# Side-chain substitutions in a nanobody against an ECF sigma factor

A single tyrosine sits among the leucines, methionines and charged residues of a mostly helical site on the target, an RNA polymerase sigma-70 factor (ECF subfamily) from Rhodospirillales. The binder designed against this site is a 121-residue nanobody. All structures, and all judgments of whether binding rises, falls or holds, are computed rather than measured.

Target sequence: MKLGSGGGTPDGKLLDGIAKGDRDAFTAFYQRHNRALFAFLVKLVRERELAEEVLSETMLEVWRQAGRFEGKSSVTTWLFSIGHHKAVSRLRKKREVALDDDVAAAIEDQAPGPDSIAAGQGMSRLLQGLMEKLSLDHREILHLAYFQEFSVQEIADTLDLPENTVKTRMFYARQKLKGMLEAAGVKGASV

Starting nanobody: QVQLVESGGALVQPGGSLRLSCAASGFLFILADMRWYRQAPGKEREWVAGIGILSKSIKYEDSVKGRFTISRDDARNTVYLQMNSLKPEDTAVYYCAKLGDEEGSEEVDYWGQGTQVTVSS

Folding the sequences together gives this model.
């Protein structure tokens, strides 16, 4: 039975098809998830080209491992876990190369370009720019919570962390953002 | 001092529209999860809609879906509730609420004083 448009076939059924070599199921799965996954990956690696490579590697792994999905977590959590692992692995390798040859330049240039603060209209851009300056651990947790809208449990499953660790890390990430917003002159007052 | 000040409540006829506003001060609004609740006479306060940071996590109680729209203006520290196709059962005091800062919290930290919406012919 075909499901309606827009929502389409459930992810679990798409994975079943992928496991059997169904290329249309793989295309549908890719089309459904690639934008959200890319948004996550680019926040982790902070390079578009590297994020595209990790995305491709992640989707290849989905093709290879669809039949091994056990249903212990949602398909989305499982997908993002694969992407997270590959992104971290690539960042570790990149950091090792940079430390050997270009340590100071590579580390100092990881920040995004200059933030642009438009009076009263750029607050969301300011917040997003400040989030990009956080440590990897804080960036990933806030992105999953706010942009992917994962629950604490889903974040814990994605990052392979205890739920209490997720809660604590989210708290400190929010406190760091608060300090950065205050340092940038953002106040809680409203007229 | 945290303040949440609702406005825009009025008497309207069935089928009418209203836009409620909640002006926030005393906290970093851009980092706050905001909600609207309502309380009809003799009833418990009930959740109506919610909106997270960066206008994410927008959710509605089933009876208002498609009729109400929550939004936020982070530059003005204001959350809005656009209410269309109003029905007599929407009559209530509407409250703006700020959720707690703790991760995963569904508890309300601060309530506004409320604004009265009355839908009757």

Numbering runs sequentially along each chain, without an antibody scheme. Every binder residue named here is numbered 104 or below, and every target residue 119 or above.

In the starting complex, CDR1 residues I30 and L31 cover target M123, L127, L177, K178 and L181. In CDR2, I53 meets the tyrosine, Y146, while L54 lies against S124, L127, Q128 and F147. CDR3 supplies a salt bridge from D101 to target R174. Each mutant is built on, and compared with, the current lead, meaning the best design up to that point.

## F27Q and L54W

Together, F27Q and L54W give a predicted loss. F27 in CDR1 only grazes target G188, whereas L54 is well surrounded. Tryptophan may be too bulky for the leucine's place, but the mutant cannot be positioned reliably, so the cause is uncertain.

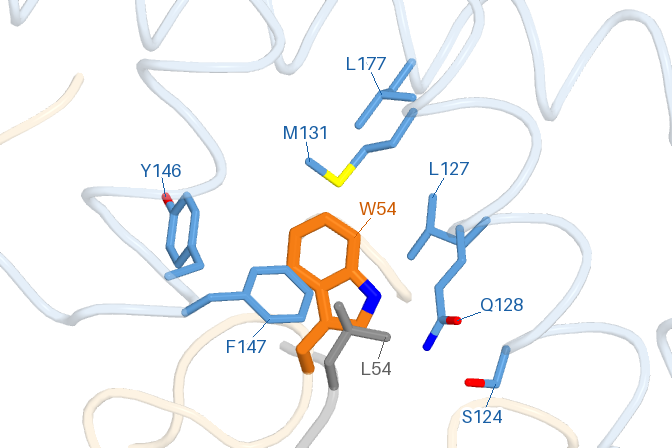
L54W, with the old side chain in gray, the new one in orange, and target residues including L127, Q128 and F147 in blue. These views use one predicted model apiece and draw its polar contacts as dashes; the text follows the consensus of the predictions, so the two can differ.

## L28T and I53V

L28T with I53V yields a predicted gain and becomes the current lead. Threonine exchanges leucine's packing against target K178 and V186 for glancing contacts, and valine stays against Y146. Binder K56 also picks up E149. These contacts do not clearly explain the gain, and neither substitution can be credited alone.

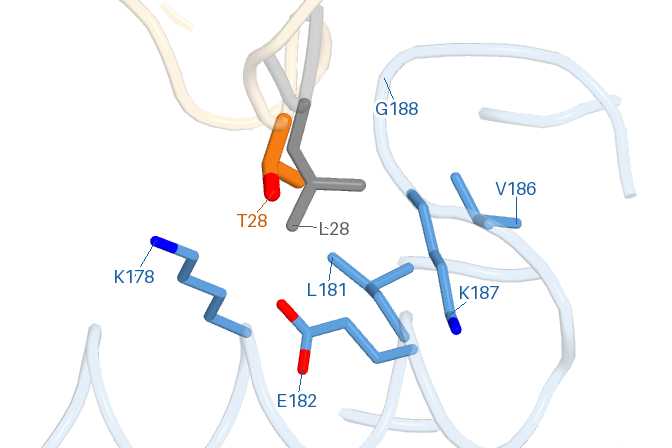
L28T beside target K178, L181, V186 and G188.

## F27E and K56N

A predicted loss follows from F27E and K56N. E27 forms a salt bridge with target K178, and N56 keeps the E149 contact while adding a hydrogen bond to the Y146 backbone. The new bonds leave the result unexplained, although polar groups must shed water to pair and do not always recover that cost.

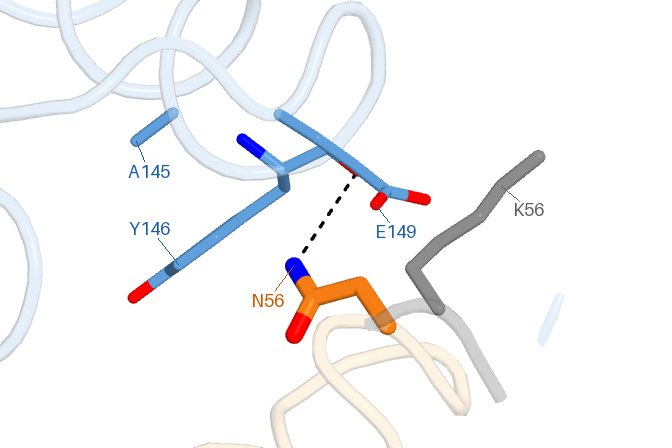
K56N near target A145, Y146 and E149.

## T28A and G104N

Combining T28A with G104N produces a predicted loss. Both positions make only marginal contact, before and after. Next to the new asparagine, binder E103 loses a salt bridge to target R174, so replacing the flexible glycine may disturb CDR3, though the alanine could also contribute.

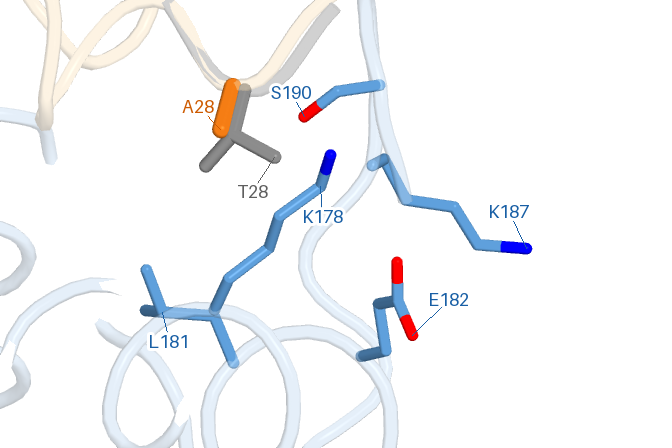
T28A with target K178, L181 and E182.

## K56I and S57R

The CDR2 pair K56I and S57R brings a predicted loss. Position 56 shifts its contact from target E149 to F147. Where serine bonds to E149 through its own backbone, arginine reaches the backbone of A145 and Y146 and rests against Y146 and E149. This mutant alone cannot show which substitution is costly.

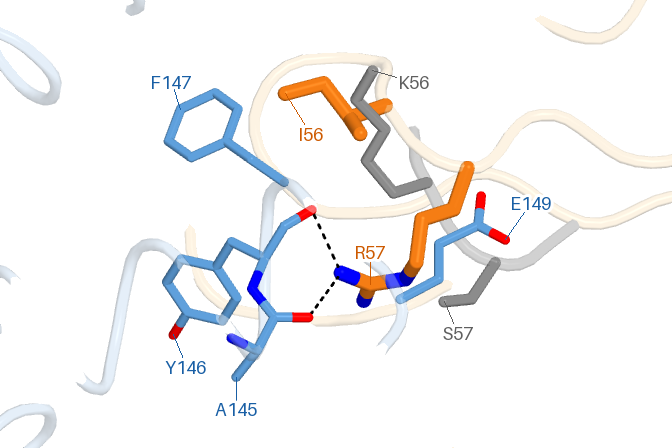
S57R and K56I alongside target A145, Y146, F147 and E149.

## S57R

On its own, S57R gives a predicted gain and joins the current lead. The arginine lies along target E149 and hydrogen-bonds to the backbone of A145 and F150, plausibly because its long side chain reaches carbonyls that serine cannot. Binder T28 also acquires a backbone hydrogen bond with G188. The previous mutant differs only by K56I, which marks that isoleucine as unfavorable beside R57.

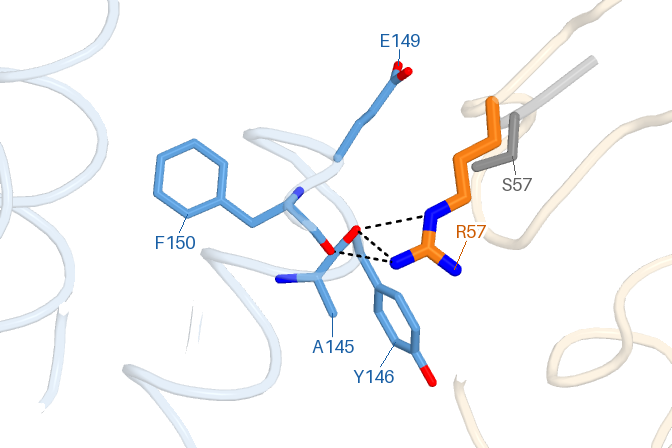
S57R among target A145, Y146, E149 and F150.

## T28Y and L54N

With T28Y and L54N, the result is a predicted loss. Tyrosine spreads over target K178, L181 and V186 through G188, but asparagine retains only F147 from the leucine's partners, and binder L31 leaves L127. A polar residue in this hydrophobic cluster probably outweighs any benefit of the ring.

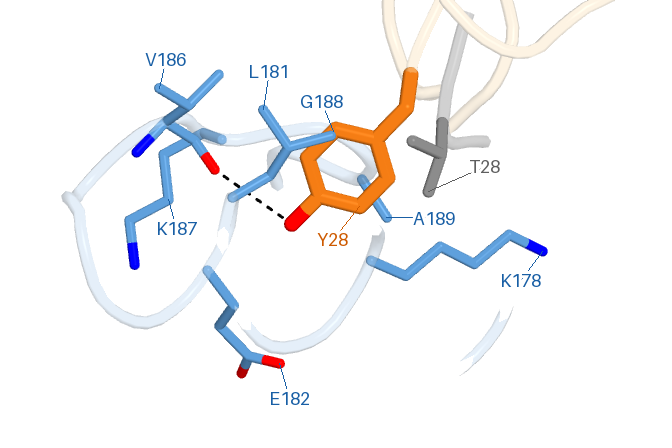
T28Y beside target K178, L181, V186, K187 and G188.

## L31I

The single substitution L31I leads to a predicted loss. Leucine contacts target L127, L177, K178 and L181, and its backbone bonds to R174. Isoleucine keeps only K178, and binder L54 loses Q128. The two isomers are similarly hydrophobic, so shape is the likely cause: isoleucine branches closer to the backbone.

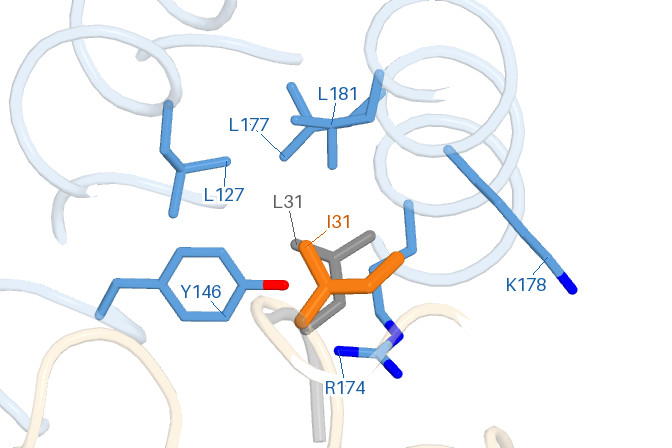
L31I among target L127, R174, L177, K178 and L181.

## G26D and V53F

G26D and V53F leave predicted binding essentially unchanged, and neither is kept. D26 merely brushes target A189. F53 extends beyond Y146 to L127 and M131, and binder D33 engages Y146 and R174. However, the backbone hydrogen bonds of T28 and L31 disappear, as does K56's contact with E149, so the effects may cancel.

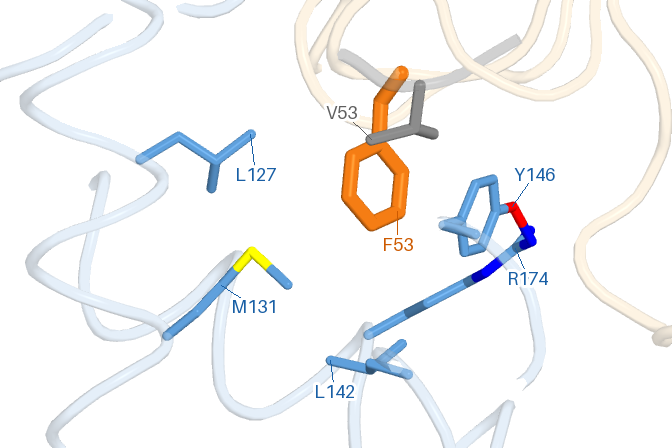
V53F near target L127, M131 and Y146.

## V53L and L54G

Pairing V53L with L54G causes a predicted loss. L53 adds target L127 to its Y146 contact, but glycine holds none of the partners of L54, and L31 again leaves L127. A larger neighbor apparently cannot replace the missing side chain.

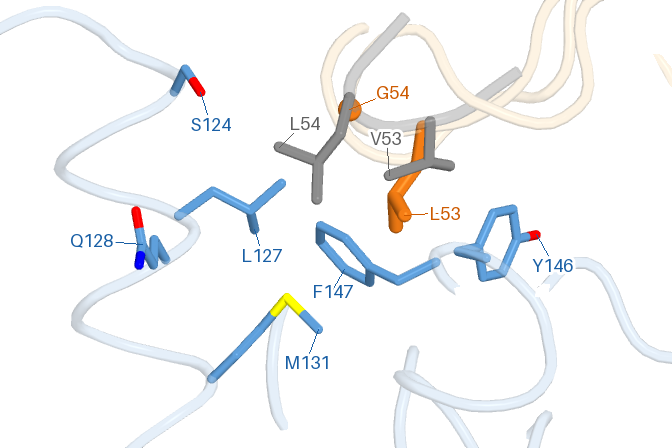
L54G and V53L with target S124, L127, Q128, Y146 and F147.

## R57F

R57F registers a predicted loss. The ring still lies against target A145 and E149 but cannot donate arginine's hydrogen bonds to the backbone. Taken with the serine comparison, this suggests that position 57 benefits from length and hydrogen-bond donors together.

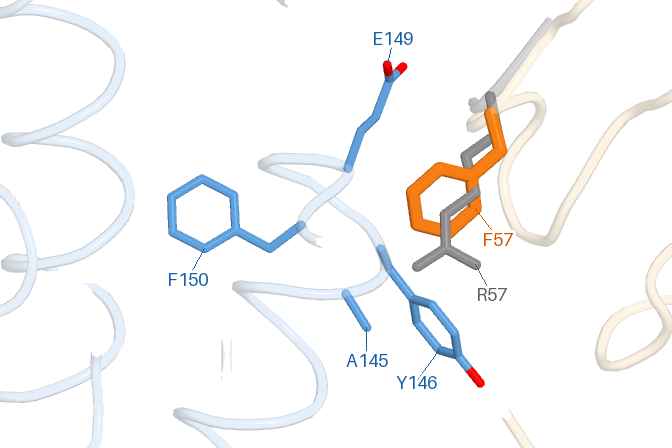
R57F beside target A145, Y146, E149 and F150.

## L31E and L54I

For L31E with L54I, the predicted loss is large. No dependable binding arrangement emerges, so the new contacts are unknown. Both leucines normally meet target L127. Glutamate would bring a charge into that nonpolar patch, while isoleucine would alter its packing, and either could contribute.

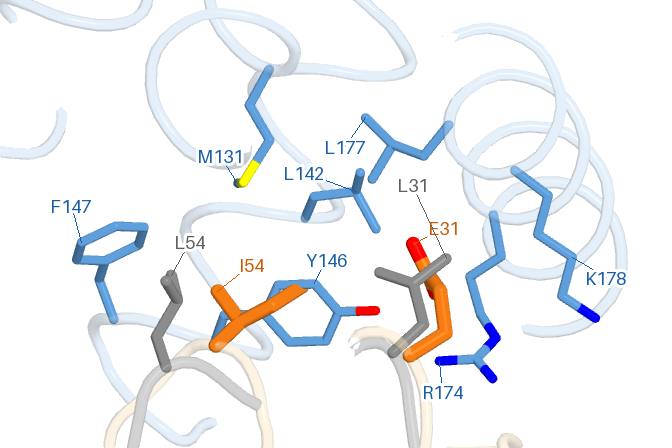
L31E and L54I laid onto the current lead's pose, with target Y146, F147, R174 and L177.

## T28E

Introducing T28E gives a predicted loss. The backbone hydrogen bond to target G188 is replaced by contact with K178, and the new carboxylate sits close to E182. Repulsion between the two acids is a reasonable explanation, despite the neighboring lysine.

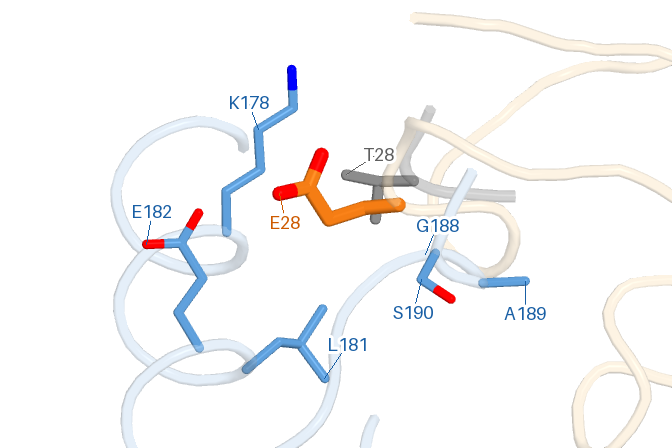
T28E near target K178, E182 and G188.

## L54N and D101R

A large predicted loss accompanies L54N and D101R, and the nanobody can no longer be placed with confidence. D101R would turn a salt bridge with target R174 into a meeting of positive charges, while L54N removes a hydrophobic anchor. Their shares of the loss cannot be separated.

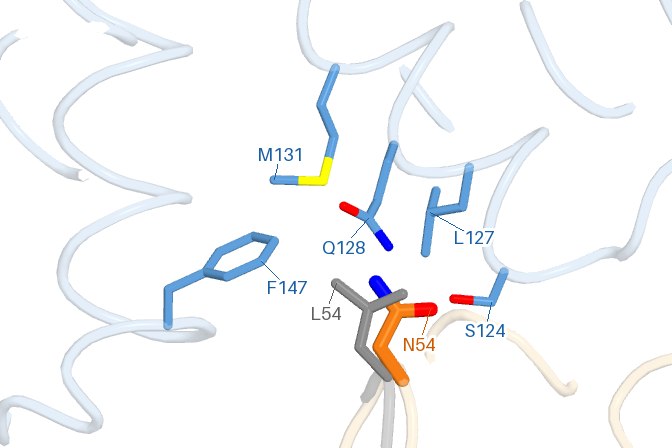
L54N superimposed on the current lead's pose, with target S124, L127, Q128 and F147.

## K56G and E103F

K56G with E103F delivers a predicted gain, and both enter the current lead. Glycine gives up target Y146 and only skims E149. In CDR3, glutamate rests against M170, whereas phenylalanine reaches A145, V152, I155 and V166 as well. Filling this hydrophobic pocket is the likeliest benefit, but the substitutions are not tested apart, and R57 also gains a hydrogen bond to the E149 backbone.

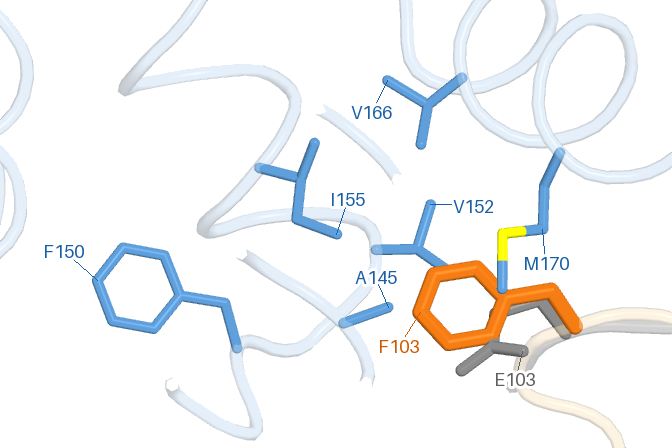
E103F among target A145, V152, I155, V166 and M170.

## T28S and F103A

Shortening two side chains through T28S and F103A brings a predicted loss. Serine has only faint contact with target K178, against which threonine rests. Alanine meets K167 and M170 but vacates the rest of the pocket, consistent with a preference for a large nonpolar group there.

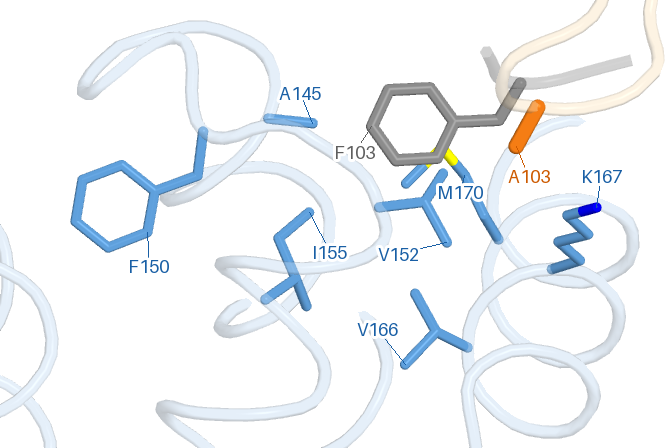
F103A with target V152, I155, V166, K167 and M170.

## I30F

I30F alone produces a large predicted loss. Phenylalanine keeps target L127 and L181 but gives up M123, and the adjacent binder L31 loses L127, L177 and L181. The ring appears to crowd its neighbor out of the hydrophobic patch.

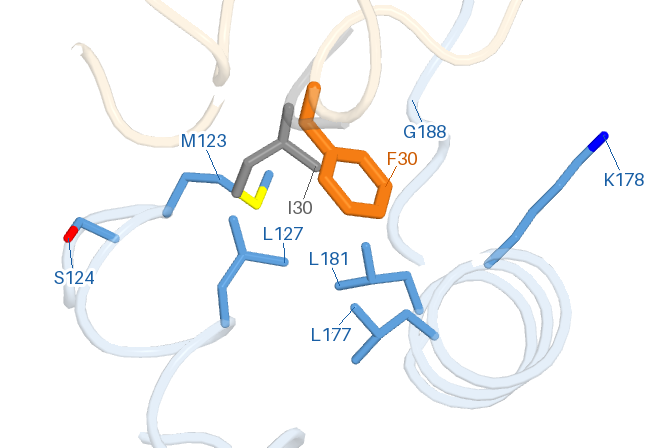
I30F beside target M123, L127, L177 and L181.

## V53P and D101W

The combination of V53P and D101W results in a large predicted loss. Proline still meets target Y146. Tryptophan contacts F171, R174 and Q175 but forfeits aspartate's salt bridges with R174 and K178. The nanobody shifts, with L31 leaving L127 and L54 leaving S124 and Q128. Lost charge pairing, added bulk or a constrained CDR2 backbone could each be responsible.

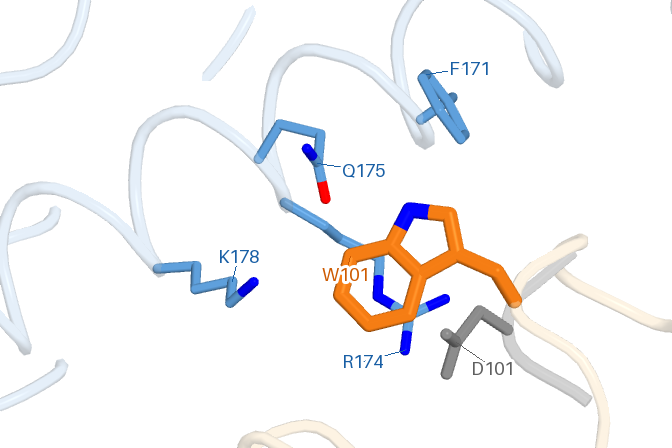
D101W near target F171, R174, Q175 and K178.

## The final design and the target's preferences

The best-ranked design carries L28T, I53V, K56G, S57R and E103F. It shows a large predicted gain over the start, with a confidently modelled interface.

Final nanobody: QVQLVESGGALVQPGGSLRLSCAASGFTFILADMRWYRQAPGKEREWVAGIGVLSGRIKYEDSVKGRFTISRDDARNTVYLQMNSLKPEDTAVYYCAKLGDEFGSEEVDYWGQGTQVTVSS

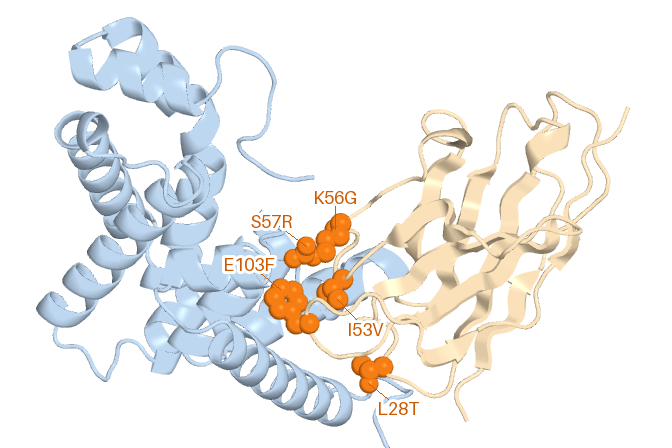
The final complex, with the target in pale blue, the binder in pale orange, and side chains that differ from the start as orange spheres.

The predictions favor an aliphatic core of binder I30, L31 and L54 around target L127, with V53 against Y146. Shape matters here: phenylalanine at 30 and even isoleucine at 31 are disfavored. Every mutant replacing L54 also ranks lower, although each carries a second substitution.

Around this core, the models favor arginine at 57 to bond with the target backbone, a large hydrophobic residue at 103 for the pocket lined by V152, I155, V166 and M170, and aspartate at 101 facing R174 and K178. Binder E102 pairs with target K167, and framework residues D74 and A75 rest against M123 and A119.

At the edges, the predictions support threonine at 28 and accommodate glycine at 56. They argue against glutamate at 28, isoleucine at 56 beside R57, and polar or charged groups in the core. Above all, they disfavor new contacts made at the expense of the packing of L31 and L54.